Mutating a minibinder against a Neisseria MarR regulator

The target is a MarR family transcriptional regulator from Neisseria.

Target sequence: MNQLDQLGTRINLICNVFDKWIGQQDLNYNLFAVLYTLATEGSRTQKHIGEKWSLPKQTVSGVCKTLAGQGLIEWQEGEQDRRKRLLSLTETGKAYAAPLTESAQEFSDKVFATFGDKRTTRLFADLDALAEVMEKTISENKK

Starting binder: SPWGGLIARRLLYFLEFIAKIKPREEAIEQLKGLLRDAYEIYEKTGYEEVREVIERAERVLRELQ

This is the structural model for those sequences.
Amino acid sequence: MNQLDQLGTRINLICNVFDKWIGQQDLNYNLFAVLYTLATEGSRTQKHIGEKWSLPKQTVSGVCKTLAGQGLIEWQEGEQDRRKRLLSLTETGKAYAAPLTESAQEFSDKVFATFGDKRTTRLFADLDALAEVMEKTISENKK
Amino acid sequence: SPWGGLIARRLLYFLEFIAKIKPREEAIEQLKGLLRDAYEIYEKTGYEEVREVIERAERVLRELQ
Repeated sequence: MNQLDQLGTRINLICNVFDKWIGQQDLNYNLFAVLYTLATEGSRTQKHIGEKWSLPKQTVSGVCKTLAGQGLIEWQEGEQDRRKRLLSLTETGKAYAAPLTESAQEFSDKVFATFGDKRTTRLFADLDALAEVMEKTISENKK
Repeated sequence: SPWGGLIARRLLYFLEFIAKIKPREEAIEQLKGLLRDAYEIYEKTGYEEVREVIERAERVLRELQ
């Protein structure tokens, strides 16, 4: 098993743990991605959310349609292409998402305090550096 | 492949979500959307995990129709 596969395995492990935490919020990853993004960043497009969370187009569209039908989010009026429209939390959606953002902050604080501040900084720097090397290698393969 | 597993996970969450949709016609519409995403991903990658999601989604679609 090459090192790229070993990396993927470790990423899967972390994603599994994160999905478990999301499940404790009575959500799944796809629902969390939409609600949390709008709660923490403000109004955003479906394209932005899909790109940020690596979600397929129809997946994002389907989740947004359902959340809008539940009265939790809404599209900005006037734009004909829904994928270009800004999405926002409704007042009901804001009330629903508030405990979600609080729980996420608490989880993050506990995890990274236990893991360690310096250890966290090194991890993020190493991941950034790895991503840069991977990108550069892709560009060099044009030869 | 672990990379195929990461992609398939997002599709499986959508499939699970679709199972909770009450109007049968809406569930069918969303399932067709899932399959469009999955077919495109499989054509680009060849990941076996995505093919397995396609097979499951196609079976569910046949049962709803």

Every structure and every change in binding described here is a computed prediction, not a measurement.

Round 1 makes Arg9→Glu + Arg10→Gly in the first helix of the starting binder, the initial reference. Arg9 hydrogen-bonds to target Asn12 and Asn16 and forms a salt bridge with target Asp19. Arg10 lies against target Tyr29 and Leu55, and its backbone bonds to target Asn30. The variant is expected to be a weaker binder. It has no reliably modelled complex, but placing an acid near target Asp19 plausibly turns attraction into repulsion, and glycine may loosen the helix.

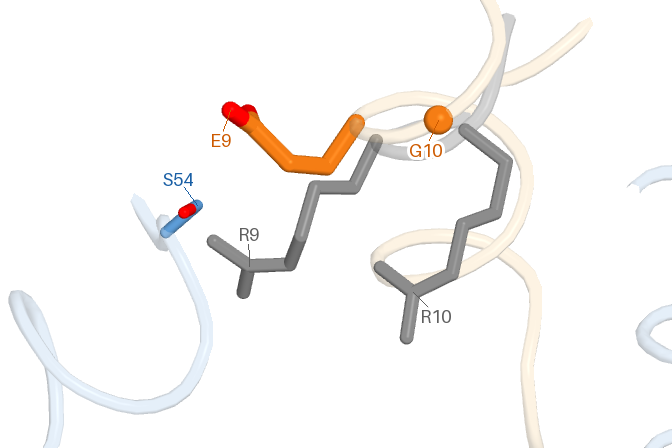
Arg9→Glu + Arg10→Gly near target Ser54, with the old binder overlaid on the new pose, old side chains gray, new ones orange and target residues blue. Throughout, dashed lines are the polar contacts of just the one model drawn; the text goes by what most predictions agree on, which may be fewer bonds.

Round 2 tries Arg9→Ala alone, removing the group that reaches target Asn12, Asn16 and Asp19. A weaker binder is again expected, and its placement is uncertain. Since alanine suits helices and adds no charge, the loss probably reflects arginine's missing polar contacts.

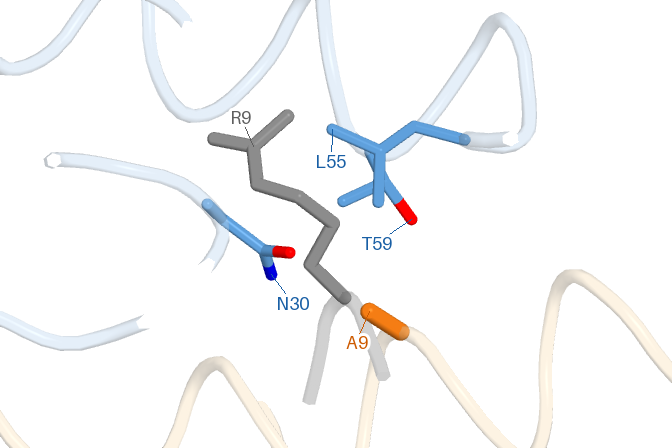
Arg9→Ala, with the old binder overlaid on the new pose and target Asn30, Leu55 and Thr59 drawn.

Round 3 combines Leu6→Ile + Phe14→Tyr in the first helix. Leu6 touches target Ile11, Asn12 and Cys15, while Phe14 rests on target Gln58, Thr59 and Gly62. This design is expected to be a stronger binder and becomes the reference. The new side chains keep those neighbors except Cys15 and Gln58, and binder Pro2 gains contact with target Thr9. The helix may sit better, but neither mutation can be credited alone.

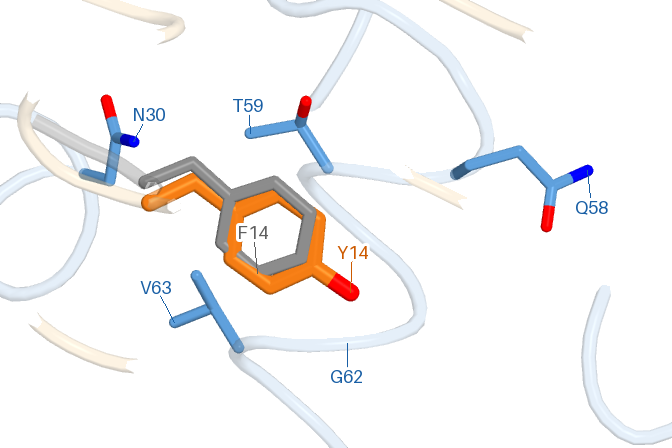
Phe14→Tyr beside target Gln58, Thr59 and Gly62.

In round 4, Arg9→Ser + Leu34→Phe replaces the partner of target Asp19 and a second-helix leucine that grazes target Gln58. The prediction is a far weaker binder, with no dependable pose. Serine is probably too short to reproduce arginine's network, and the bulky phenylalanine may add a cost of its own.

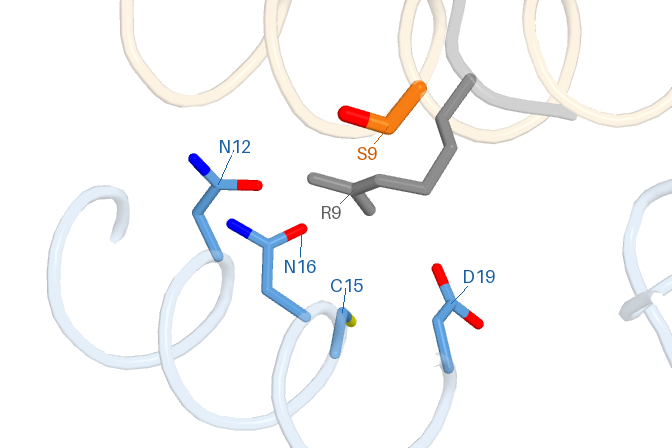
Arg9→Ser facing target Asn12, Asn16 and Asp19.

Round 5 replaces two rings through Tyr13→Gln + Tyr14→Ser. Tyr13 hydrogen-bonds to target Asp19 and packs against it, Asn28 and Tyr29; Tyr14 covers target Thr59 and Gly62. Binding is expected to weaken. Gln13 keeps the hydrogen bond and Ser14 makes one to target Asn30, but the ring packing disappears. Binder Arg10 also trades target Asn30 and Leu55 for a salt bridge with Asp19. Polar contacts seem a poor substitute for aromatic surface here.

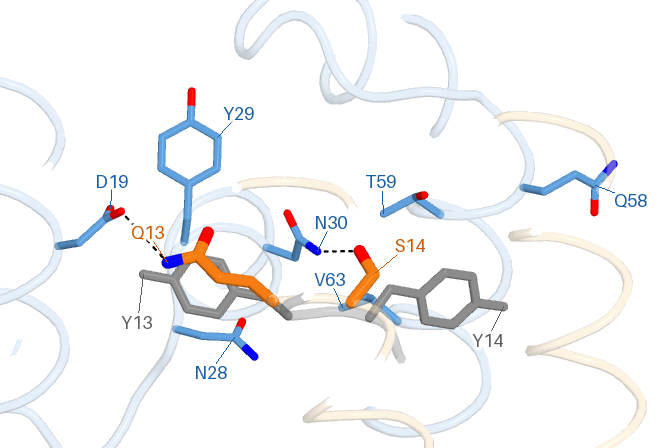
Tyr13→Gln + Tyr14→Ser among target Asp19, Asn28, Tyr29, Asn30 and Thr59.

Round 6 introduces Ile6→Tyr + Leu11→Thr. Ile6 sits against target Ile11 and Asn12, whereas Leu11 only brushes target Pro56 and Thr59. The result is expected to be a much weaker binder. Without a trustworthy complex, crowding by tyrosine and threonine's lower helix preference are only possible explanations.

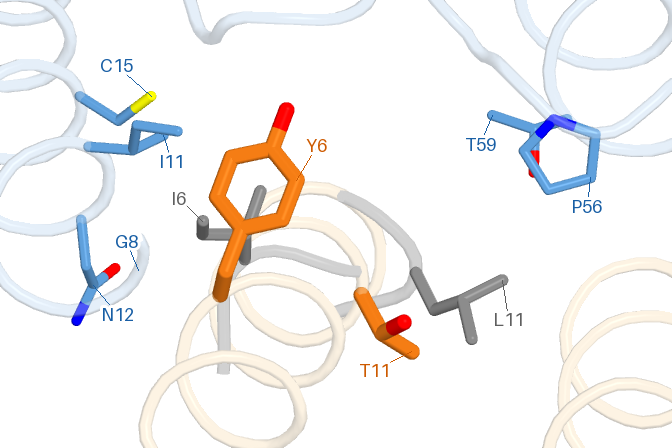
Ile6→Tyr + Leu11→Thr with target Ile11, Asn12, Pro56 and Thr59.

Round 7 tests Pro2→Asp + Arg10→Asn. Pro2, at the start of the first helix, touches target Asp5, Gly8 and Thr9. Arg10 contacts target Tyr29, Asn30 and Leu55 and bonds to the backbone of Ser54. Expected binding is about the same, so the reference stays. Asp2 hydrogen-bonds to target Thr9 and Asn12, and Asn10 reproduces arginine's contacts. Position 10 may therefore not need a positive charge, although the two mutations could offset each other.

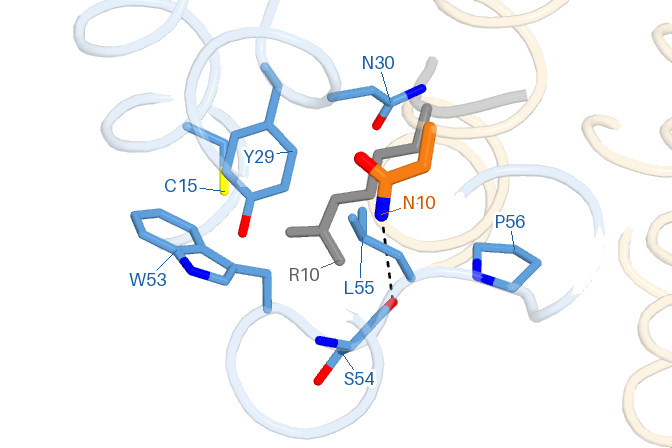
Arg10→Asn among target Tyr29, Asn30, Ser54 and Leu55.

Round 8 makes Arg36→Gln in the second helix, where arginine hydrogen-bonds to target Gln58. The variant is expected to be a comparable binder and is not kept. Glutamine packs against the same residue, suggesting that the hydrogen bond is dispensable.

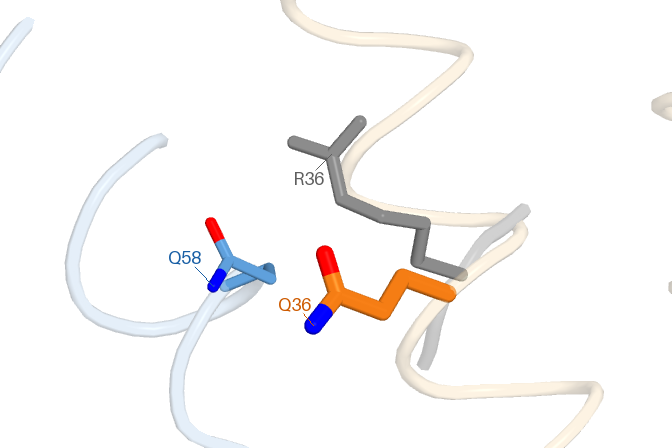
Arg36→Gln beside target Gln58.

In round 9, Glu26→Lys + Glu29→Tyr replaces two second-helix acids, each salt-bridged to target Lys65. A weaker binder is predicted. Lys26 finds no lasting partner and Tyr29 merely skims the target lysine, so lost charge pairing is the likely cause.

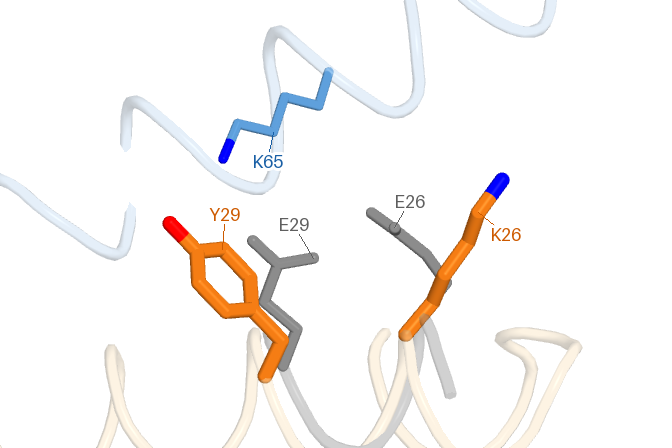
Glu26→Lys + Glu29→Tyr near target Lys65.

Round 10 pairs Tyr14→Leu + Asp37→Thr. Tyr14 lies on target Thr59 and Gly62. Asp37, in the second helix, packs against target Pro56 and Gln58 and hydrogen-bonds to the backbone of Gln58 and Thr59 and to the Thr59 side chain. This is expected to be a far weaker binder, and no convincing pose emerges. A carboxylate suits such a cluster of hydrogen-bond donors, which threonine probably cannot satisfy, though losing the ring may also matter.

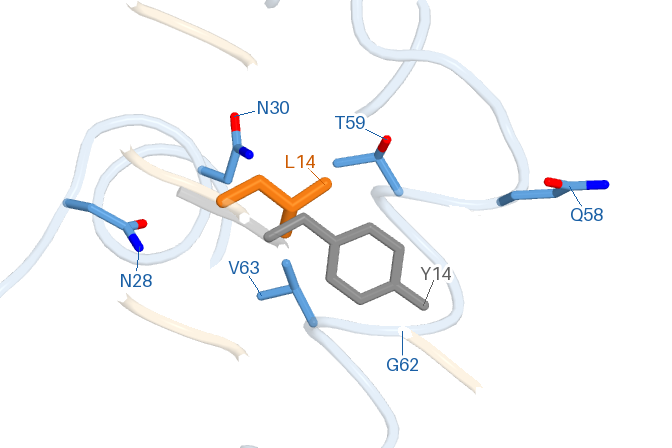
Tyr14→Leu near target Gln58, Thr59 and Gly62.

Round 11 makes Arg10→Met + Ile21→Arg. Arg10 lies against target Tyr29 and Leu55, while Ile21, in a binder loop, just reaches target Thr66. The pair is expected to give a weaker binder. The complex is too uncertain for contacts to explain why.

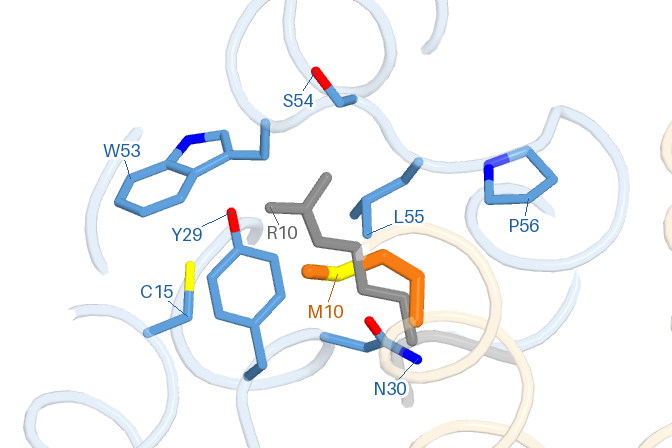
Arg10→Met with target Tyr29, Asn30, Ser54 and Leu55.

Round 12 applies Arg10→Leu + Asp37→Thr, replacing side chains that bond to the target backbone at Ser54 and at Gln58 and Thr59, respectively. Expected binding falls sharply, and the binder cannot be placed reliably. Both designs containing Thr37 fare very poorly, which casts suspicion on that mutation without isolating it.

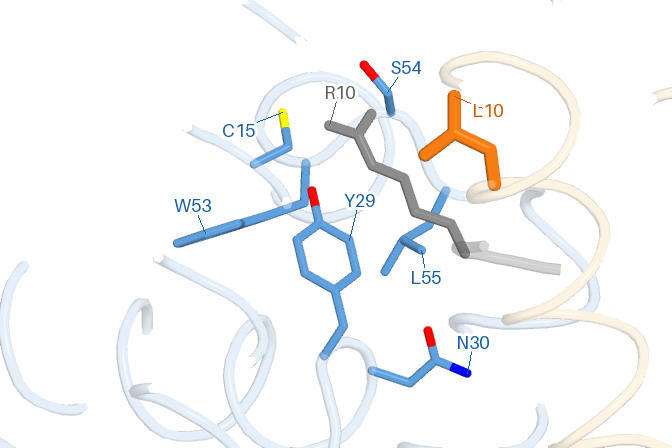
Arg10→Leu with target Tyr29, Asn30, Ser54 and Leu55.

Round 13 tries Phe17→Asp, late in the first helix, where the ring rests against target Leu31 and Thr66. The variant is expected to be a far stronger binder and becomes the reference. Asp17 hydrogen-bonds to target Asn28, and binder Tyr14 gains a bond to the backbone of target Gln58. This single mutation earns the credit. A small polar residue apparently suits the site better than a large hydrophobic one, perhaps also letting the nearby tyrosine settle.

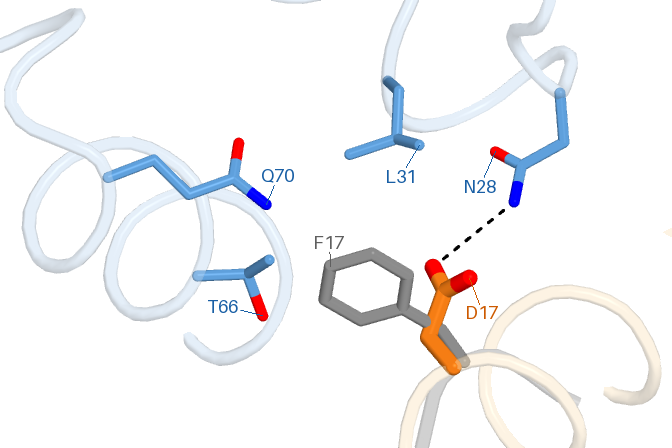
Phe17→Asp among target Asn28, Leu31 and Thr66.

Round 14 brings in Gly5→Glu + Arg36→Gln. Gly5 has no persistent target contact, and Arg36 now only grazes target Gln58. A stronger binder is expected, and both mutations enter the reference. Glu5 hydrogen-bonds to target Asn12 and Gln36 packs against target Gln58, although binder Arg10 and Tyr14 lose their bonds to the target backbone and Trp3 loses packing with target Leu4. Gln36 made little difference in an earlier reference, so Glu5 is the likelier contributor, through its new bond or a steadier helix.

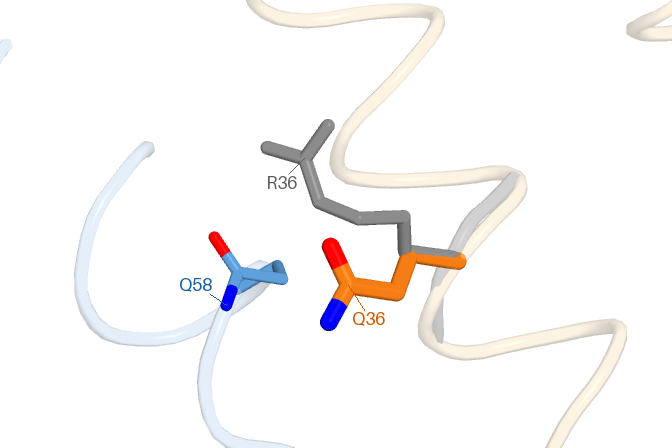
Arg36→Gln next to target Gln58.

In round 15, Tyr13→Gln + Tyr14→His changes the rings covering target Asp19, Asn28 and Tyr29 on one side and Gln58, Thr59 and Gly62 on the other. The design is expected to be a much weaker binder. Gln13 touches only target Asn28, and His14 only target Thr59, to which it hydrogen-bonds. Binder Gln36, Asp37 and Ile41 each lose a contact too, suggesting that the tyrosines help seat the second helix.

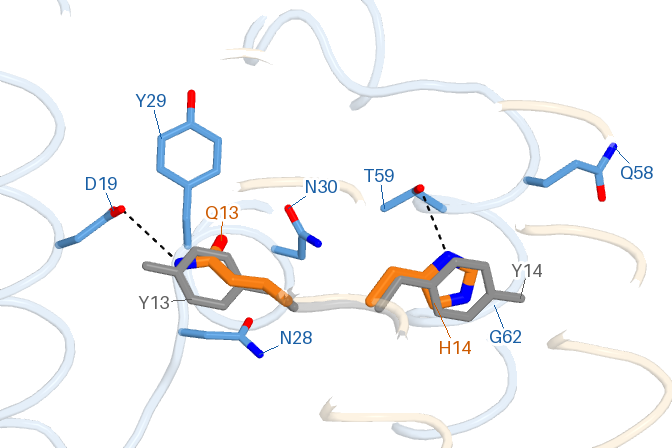
Tyr13→Gln + Tyr14→His among target Asp19, Asn28, Tyr29 and Thr59.

Round 16 tests Arg9→Glu + Tyr13→Ile, replacing two residues that both bond to target Asp19. Weaker binding is predicted. Glu9 puts a negative charge close to that aspartate, while Ile13 touches target Asn28 and Asn30 without a hydrogen bond. Leaving the target acid unpaired and facing another acid probably explains the loss.

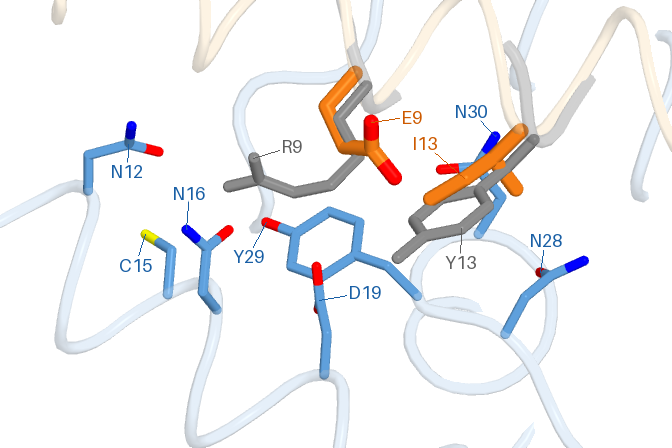
Arg9→Glu + Tyr13→Ile around target Asn16, Asp19, Asn28 and Asn30.

Round 17 combines Arg10→Met + Ile41→Tyr. Arg10 packs against target Tyr29 and Leu55, and second-helix Ile41 against target Pro56. This variant is expected to be a weaker binder. Both replacements keep those neighbors, and Met10 adds target Ser54, so the contacts do not explain the result.

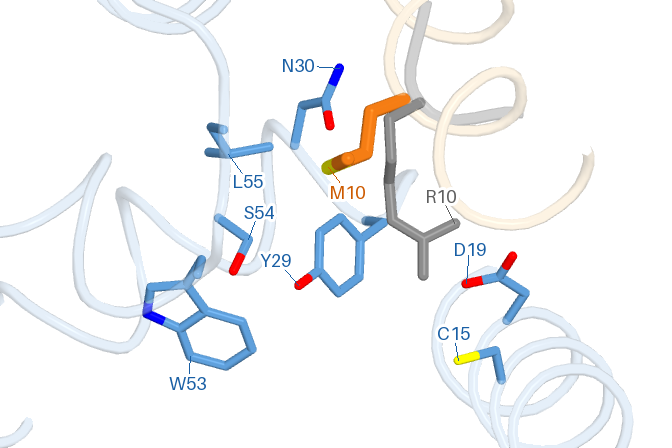
Arg10→Met beside target Tyr29, Ser54 and Leu55.

Round 18 makes Pro2→Glu + Ile6→Leu. Pro2 touches target Gly8 and Thr9, and Ile6 touches target Ile11 and Asn12. The expectation is a weaker binder. Glu2 adds a hydrogen bond to target Asn12, but Leu6 exchanges target Ile11 for Cys15, and binder Trp3 loses its bond to the backbone of target Leu4. The start of the helix may fit less well.

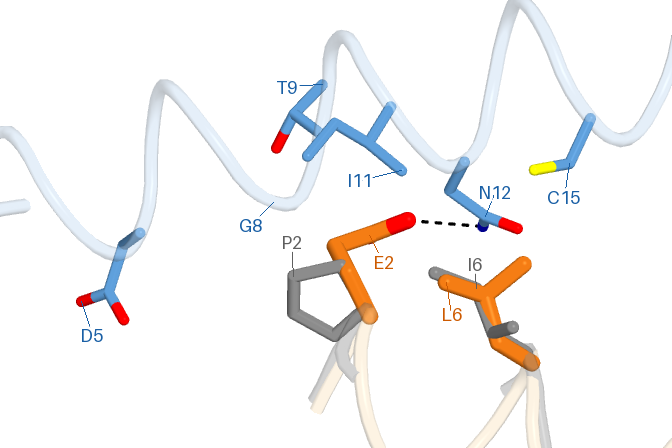
Pro2→Glu + Ile6→Leu along target Gly8, Thr9, Ile11, Asn12 and Cys15.

Round 19 tries Glu5→Tyr + Ile6→Thr, where Glu5 bonds to target Asn12 and Ile6 packs against target Ile11 and Asn12. It is expected to yield a weaker binder. Tyr5 now leans on target Asn12 and Thr6 hydrogen-bonds to it, but binder Arg9 loses its bond there. That disruption and the lost hydrophobic contact with target Ile11 are plausible causes.

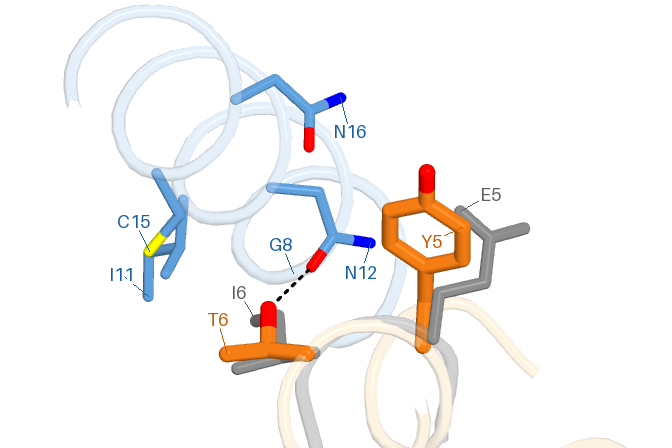
Glu5→Tyr + Ile6→Thr near target Ile11, Asn12 and Asn16.

The best design is the reference from round 14, carrying Gly5→Glu + Leu6→Ile + Phe14→Tyr + Phe17→Asp + Arg36→Gln. It is expected to be a far stronger binder than the starting design, and its interface is modelled with confidence.

Final binder: SPWGEIIARRLLYYLEDIAKIKPREEAIEQLKGLLQDAYEIYEKTGYEEVREVIERAERVLRELQ

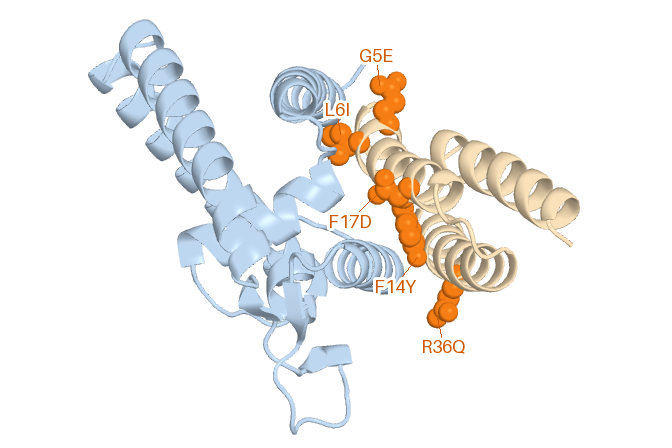
The final complex, with the target pale blue, the binder pale orange and side chains that differ from the start as orange spheres.

The predictions favor a binder whose first helix carries most of the interface. They favor arginine at position 9 to engage target Asn12, Asn16 and Asp19, and aspartate over phenylalanine at position 17 to reach target Asn28; single mutations support both choices. Paired mutations suggest keeping tyrosines at 13 and 14 for broad packing, isoleucine at 6 against target Ile11, and glutamate at 5 beside target Asn12. Position 10 keeps arginine, with asparagine a possible alternative. Binder Pro2 and Trp3 cover the target helix around Gly8, though Trp3 is never varied.

On the second helix, the predictions favor aspartate at 37 against the backbone of target Gln58 and Thr59, with isoleucine at 41 on target Pro56, while position 36 accepts arginine or glutamine. They argue against shortening Arg9, facing target Asp19 with an acid, replacing both tyrosines with smaller polar residues, or removing both acids near target Lys65. An added hydrogen bond does not reliably improve predicted binding when existing packing is lost to make it.